A binder for this site on the Glomeromycetes protein 12257_t:CDS:1 has to satisfy several kinds of chemistry at once. The target presents a strand with backbone groups available for hydrogen bonding, hydrophobic side chains that favor burial, and a proline-rich loop, all interspersed with acidic residues that are costly to remove from water without a polar partner. The binder is a 124-residue nanobody that meets this surface with its three complementarity-determining regions (CDRs). All structures and effects described here are computed predictions, untested by experiment.

Target sequence: MPDIDLNFIIRGDGVDGIFTLSVDNGKSVEFLKNEIRTNQRNLNKFDLYKNFSQSNNALVSTLRNPVTPDERQGRLMVPQEKISEYFTVLDIHALRENPPYLPEDGEIGPINVIIYPSAE

Starting nanobody: QVQLQESGGGLVQAGGSLRLSCAASGRTSSLLIVGWFRQAPGKEREFVAAVSTRTGRTYYADSVKGRFTISRDNAKNTVFLQMNSLKPEDTAVYYCAGSSYVPRYDDIETYAYWGKGTQVTVSS

Residues are numbered sequentially along each chain, rather than by an antibody convention. Each variant is made from, and compared with, the best design so far, called the parent.

## Variant 1: Y101W

The model predicts that Y101W, in CDR3, greatly weakens the interface. The parent's tyrosine lies against target F19, L21 and N39, and hydrogen bonds to target Q40 and the N39 backbone. With tryptophan, the nanobody cannot be placed reliably. The larger ring, which also lacks the hydroxyl, may fit this partly polar site poorly.

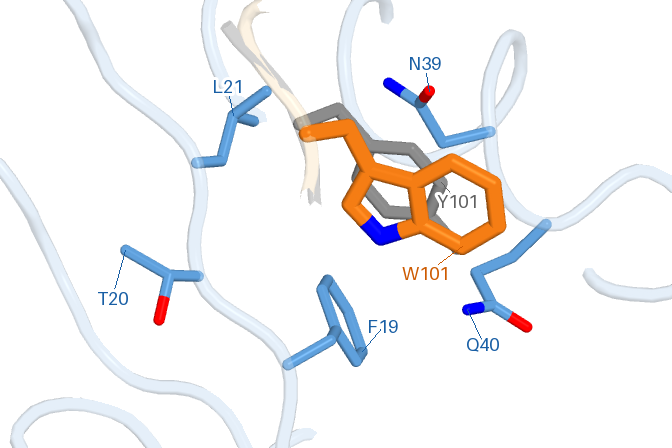
Y101W beside target F19, L21, N39 and Q40, with the old side chain in gray, the new one in orange and target residues in blue. Only one of the repeated predictions is pictured each time, with dashes for its possible hydrogen bonds; the text counts only contacts that most of the models share.

## Variant 2: Y59F and Y105R

With Y59F in CDR2 and Y105R in CDR3, predicted binding comes out weaker than for the parent. Binder Y59 rests on target L102 and hydrogen bonds to target D105, while binder Y105 packs against and hydrogen bonds to target E104. The variant has no dependable pose. Phenylalanine cannot make the hydroxyl's bond, but that loss cannot be separated from the effect of the arginine.

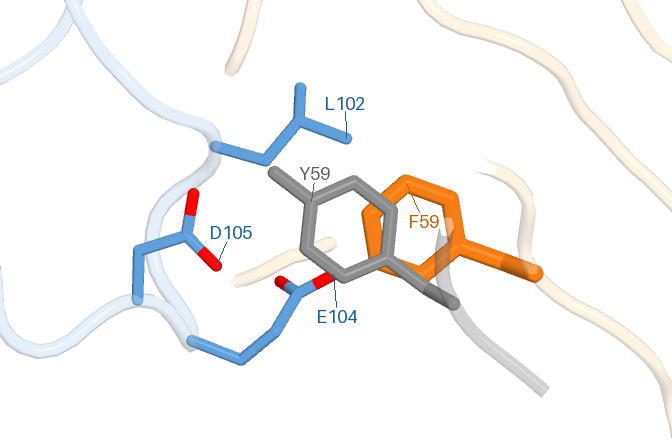
Y59F with target L102, E104 and D105.

## Variant 3: R54K and T55Y

The variant carrying R54K and T55Y in CDR2 is expected to bind far less strongly. Binder R54 forms a salt bridge with target D5 and leans on target P100 and the like-charged R96, while binder T55 touches target P99. No convincing complex emerges after mutation. Lysine keeps the charge, so the cause may be the missing guanidinium group, the added tyrosine ring, or both.

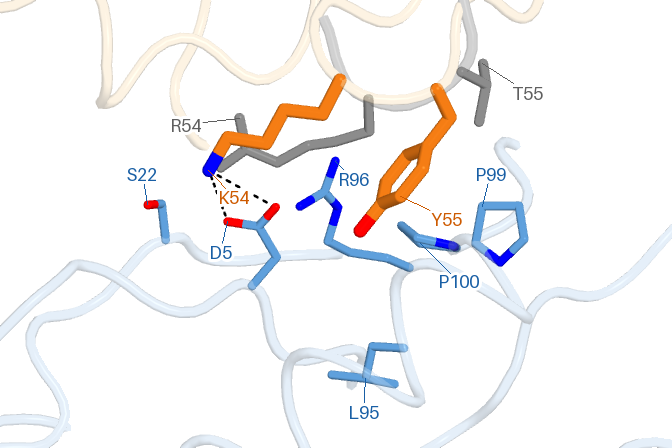
R54K and T55Y near target D5, R96, P99 and P100.

## Variant 4: S100L

The prediction for S100L, in CDR3, is strongly unfavorable. Binder S100 pairs with target S22 through a backbone hydrogen bond. Leucine could make the same bond in principle, yet the variant's placement is uncertain, suggesting that a bulky side chain keeps the backbones apart or reshapes the loop.

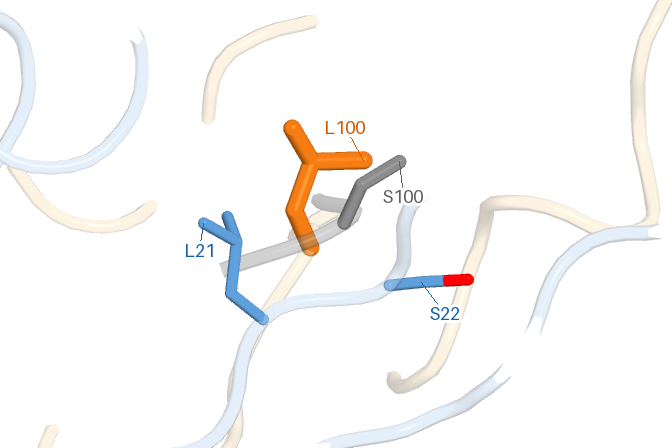
S100L, overlaid on the parent's pose, with target L21 and S22.

## Variant 5: Y59M and V102N

For modelled binding, Y59M in CDR2 with V102N in CDR3 is highly detrimental. Both original side chains contact target L102, and binder V102 also pairs its backbone with that of target T20. The variant finds no trustworthy binding mode. Losing the aromatic ring and replacing valine with a polar amide could each leave the target's leucine poorly covered.

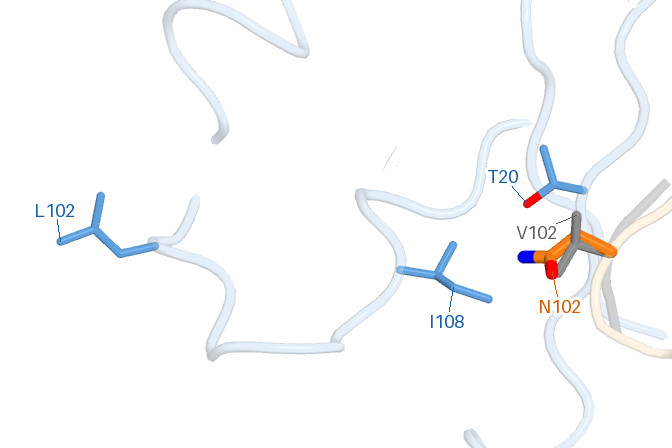
V102N with target T20, L102 and I108.

## Variant 6: L32A and Y101F

L32A with Y101F yields a binder predicted to grip the target much less firmly. In CDR1, L32 spans target D5, T20, L21 and S22, a reach that alanine lacks. Phenylalanine retains the ring of binder Y101 but removes its hydroxyl. With both changed and no reliable pose, the loss cannot be apportioned.

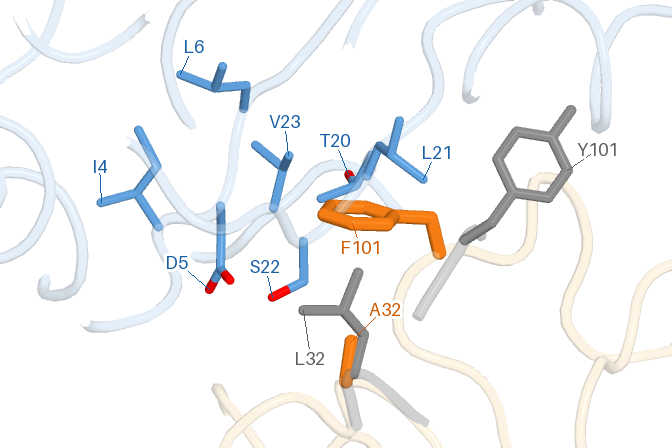
L32A and Y101F, overlaid on the parent's pose, with target D5, T20, L21 and S22.

## Variant 7: R57L and Y101G

According to the model, R57L with Y101G severely weakens the interface. Binder R57, in CDR2, only grazes target D105 and E107, whereas binder Y101 packs firmly around target F19 and L21. The variant's orientation is unresolved. Glycine removes the ring and probably loosens CDR3, although R57L may also contribute.

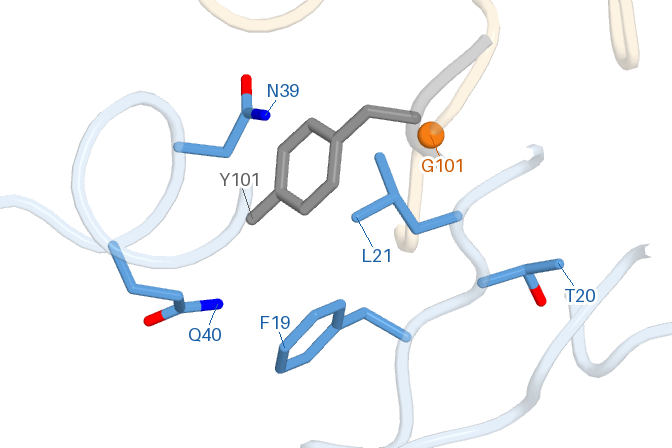
Y101G, overlaid on the parent's pose, with target F19, L21, N39 and Q40.

## Variant 8: R57M and Y101Q

With R57M and Y101Q, computed binding comes out far weaker, and no credible pose is found. Glutamine could offer hydrogen bonds to target N39 and Q40, but has no aromatic face for target F19 and L21. Polarity alone may therefore be insufficient, though the lost charge at binder position 57 confounds the comparison.

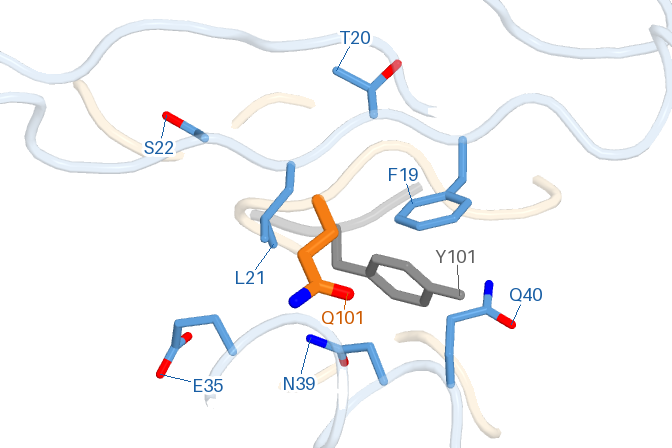
Y101Q, overlaid on the parent's pose, with target F19, L21, N39 and Q40.

## Variant 9: S29D and L32F

The CDR1 variant with S29D and L32F is predicted to bind much less strongly. Binder S29 hydrogen bonds to target D3, so aspartate would put like charges together. Phenylalanine may also crowd the target strand where binder L32 sits. The modelled complex is too uncertain to distinguish these explanations.

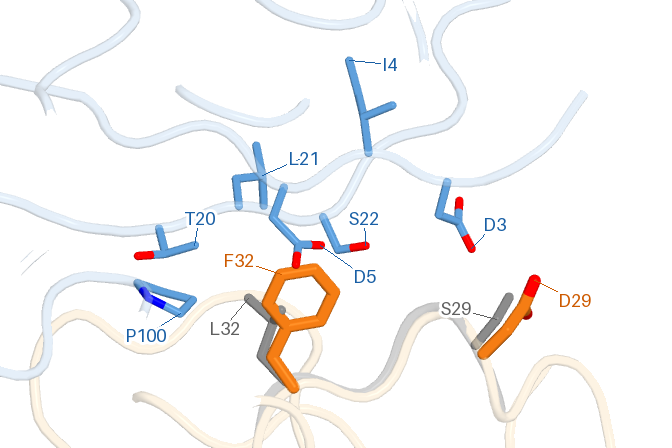
S29D and L32F, overlaid on the parent's pose, with target D3, D5, T20 and S22.

## Variant 10: S30E and Y105E

For S30E in CDR1 with Y105E in CDR3, the computed verdict is strongly unfavorable. The backbone of binder S30 hydrogen bonds to target D3, and binder Y105 contacts target E104. Each mutation thus introduces a carboxylate near an acidic target residue. Repulsion is plausible, though there is no dependable structure to show it.

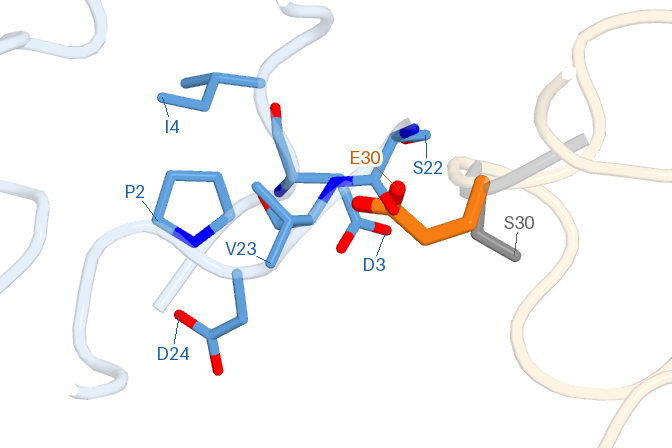
S30E, overlaid on the parent's pose, with target D3, S22 and D24.

## Variant 11: T55L and P103R

For predicted binding, T55L in CDR2 with P103R in CDR3 is highly beneficial, and this variant becomes the parent. Leucine contacts target P99, as threonine does. The binder's proline only brushes target F19 and P103, whereas arginine lies against target F19 and hydrogen bonds to the target D16 backbone.

Arginine's long aliphatic stem and polar tip seem suited to an aromatic ring with a backbone carbonyl nearby, although this variant isolates neither mutation. Elsewhere, binder R54 gains a hydrogen bond to target S22, while binder Y101 loses its bonds to target N39 and Q40, which suggests that those bonds are not indispensable.

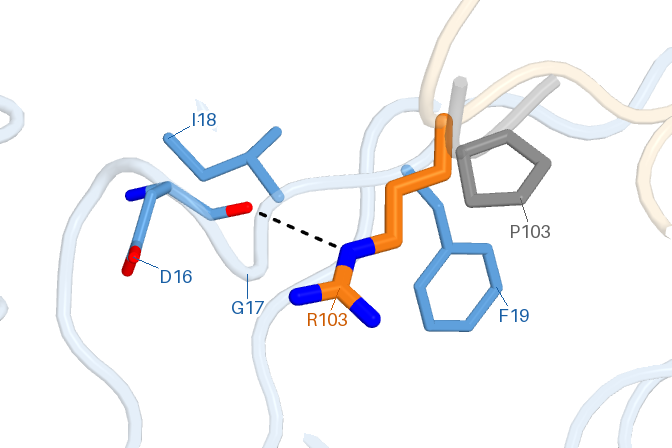
P103R with target D16, G17, I18 and F19.

## Variant 12: Y105L

Y105L yields a binder expected to grip the target more firmly, and it is carried forward. The parent's CDR3 tyrosine rests against the acidic target E104, whereas leucine settles on target L102 and P103. Matching an aliphatic side chain to nonpolar neighbors plausibly explains the gain. Binder Y101 also recovers its hydrogen bond to target Q40, while target D105 loses a salt bridge with binder R57 and a hydrogen bond with binder Y59.

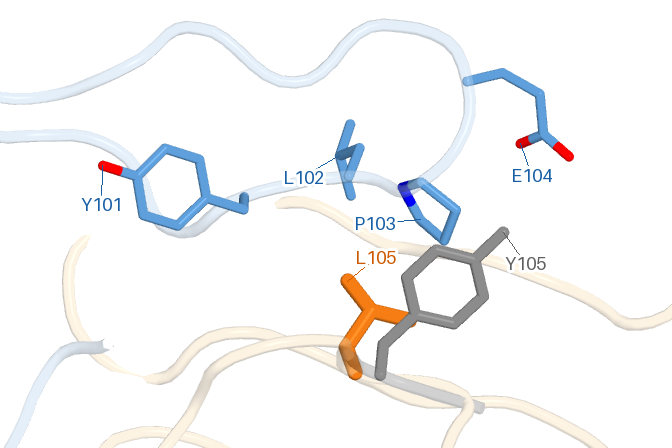
Y105L with target Y101, L102, P103 and E104.

## Variant 13: Y101H and V102G

The model indicates that Y101H with V102G greatly weakens the interface. In the parent, binder Y101 contacts target F19, N39 and Q40, and binder V102 pairs with the target T20 backbone. The variant cannot be positioned with confidence. Histidine offers a smaller, more polar ring, and glycine favors an extended strand less than valine does, so either could unsettle CDR3.

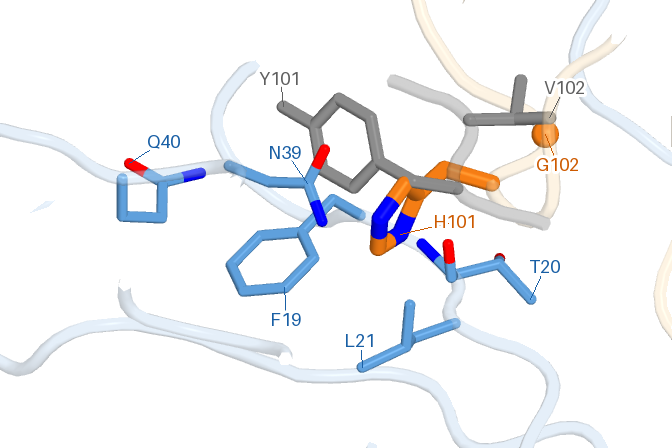
Y101H and V102G, overlaid on the parent's pose, with target F19, T20, N39 and Q40.

## Variant 14: R27L and L55T

With R27L in CDR1 and the reversion L55T in CDR2, predicted binding comes out stronger, and both pass into the new parent. Binder R27 forms salt bridges with target D3 and D24, whereas leucine makes no persistent contact. Binder position 55 touches target P99 with either side chain. These contacts do not explain the improvement.

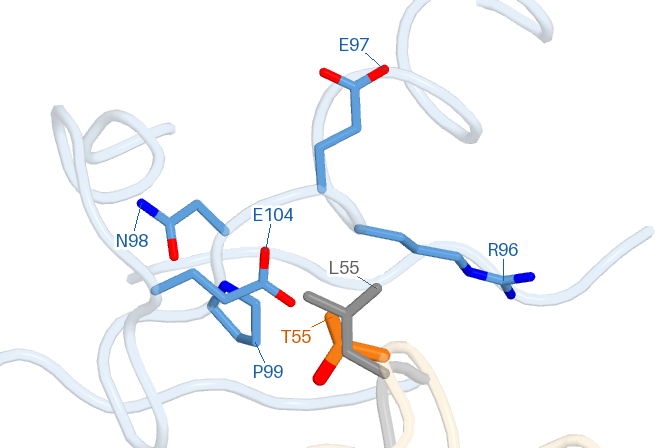
L55T with target R96, E97, N98 and P99.

## Variant 15: T55R

The T55R variant is expected to bind far less strongly. Arginine preserves the contact with target P99 and adds a salt bridge to target E107, while binder R57 and Y59 regain contacts with target D105 and L102, respectively. However, binder L32 and I33 both lose their packing against target Y101. The new charge pairs may shift the target's loop at the expense of more valuable nonpolar contact.

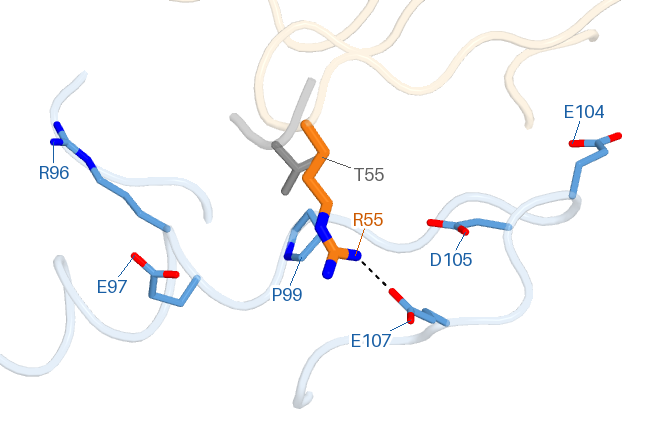
T55R with target R96, P99, D105 and E107.

## Variant 16: S29A and R54T

The predicted effect of S29A with R54T is strongly unfavorable, and no reliable pose remains. Alanine lacks the hydroxyl with which binder S29 engages target D3. Threonine cannot reproduce the salt bridge from binder R54 to target D5, and is probably too short to reach target S22. Either loss could weaken the hold on the target's strands.

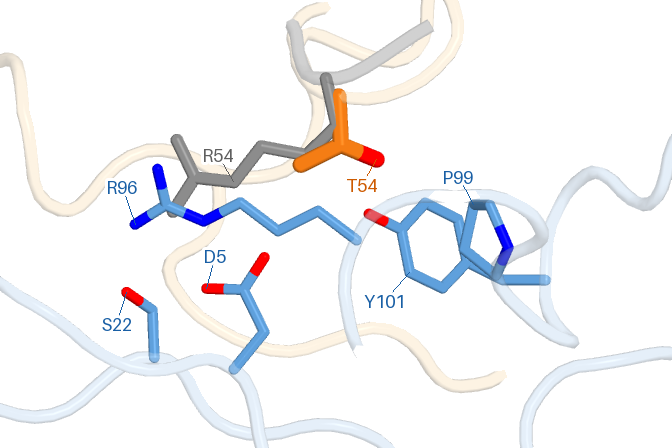
R54T, overlaid on the parent's pose, with target D5, S22 and R96.

## Variant 17: S29F and S52T

For computed binding, S29F in CDR1 with S52T in CDR2 is highly detrimental. Phenylalanine replaces the hydrogen bond to target D3 with simple packing, probably a poor exchange beside a carboxylate. Binder S52 scarcely reaches the target's loop, whereas threonine presses on target P100. Binder L32 also moves onto that proline and away from target L21, S22 and Y101. New contacts from binder R54 and R57 apparently do not compensate.

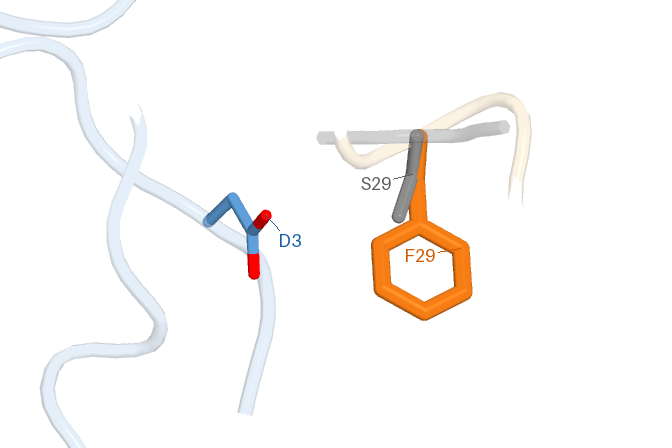
S29F with target D3.

## Variant 18: S100F and R103H

S100F with R103H, both in CDR3, yields a binder predicted to grip much less firmly, with no well-defined pose. Phenylalanine may obstruct backbone pairing with target S22, as proposed for leucine. Histidine lacks the reach of binder R103, which lies across target G17 and F19 in the parent. Their separate effects are unknown.

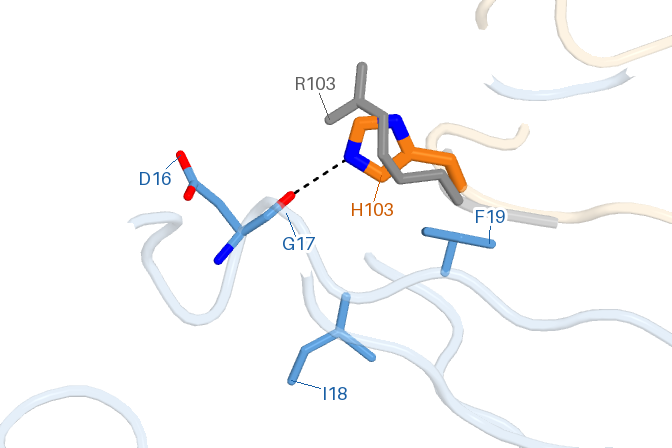
R103H with target D16, G17, I18 and F19.

## The resulting design

The best design is variant 14, which differs from the starting nanobody by R27L, P103R and Y105L. Its predicted binding is far better than that of the start, and its interface is modelled with confidence.

Final sequence: QVQLQESGGGLVQAGGSLRLSCAASGLTSSLLIVGWFRQAPGKEREFVAAVSTRTGRTYYADSVKGRFTISRDNAKNTVFLQMNSLKPEDTAVYYCAGSSYVRRLDDIETYAYWGKGTQVTVSS

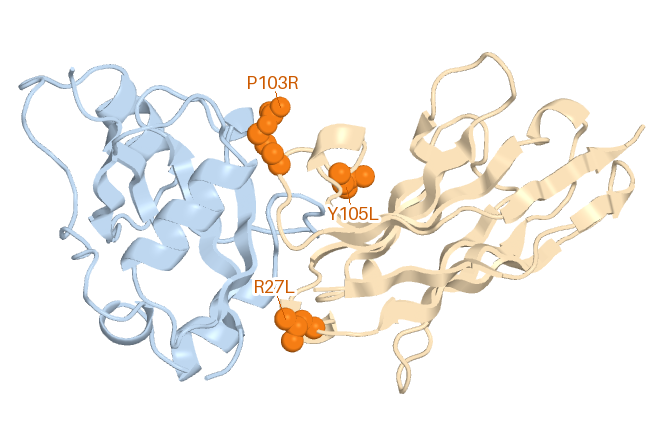
The final complex, with the target in pale blue, the binder in pale orange and the side chains that differ from the start as orange spheres.

## What this target wants from a binder

The predictions favor a CDR3 that pairs its backbone with target T20 and S22, using a small residue at binder position 100 and a strand-forming valine at 102. Between them, tyrosine is preferred for the site formed by target F19, L21, N39 and Q40, although only tryptophan is compared with it in isolation. Leucine at binder position 105 suits target L102 and is the only gain traceable to a single mutation. Arginine at binder position 103 covers target G17 and F19 and accompanies the largest gain.

In the other loops, the favored design keeps binder S29 as a hydrogen bond donor to target D3, binder L32 between the target's strands and its Y101, and binder R54 paired with target D5. Threonine suffices at binder position 55, and the salt bridges of binder R27 appear dispensable.

The predictions disfavor bulk at binder position 100 and arginine at 55. Less certainly, because the evidence comes from paired mutations, they also disfavor resizing binder L32 or placing acidic residues near target D3 and E104. Even on this acidic surface, they favor preserving backbone pairing and close nonpolar packing over adding salt bridges.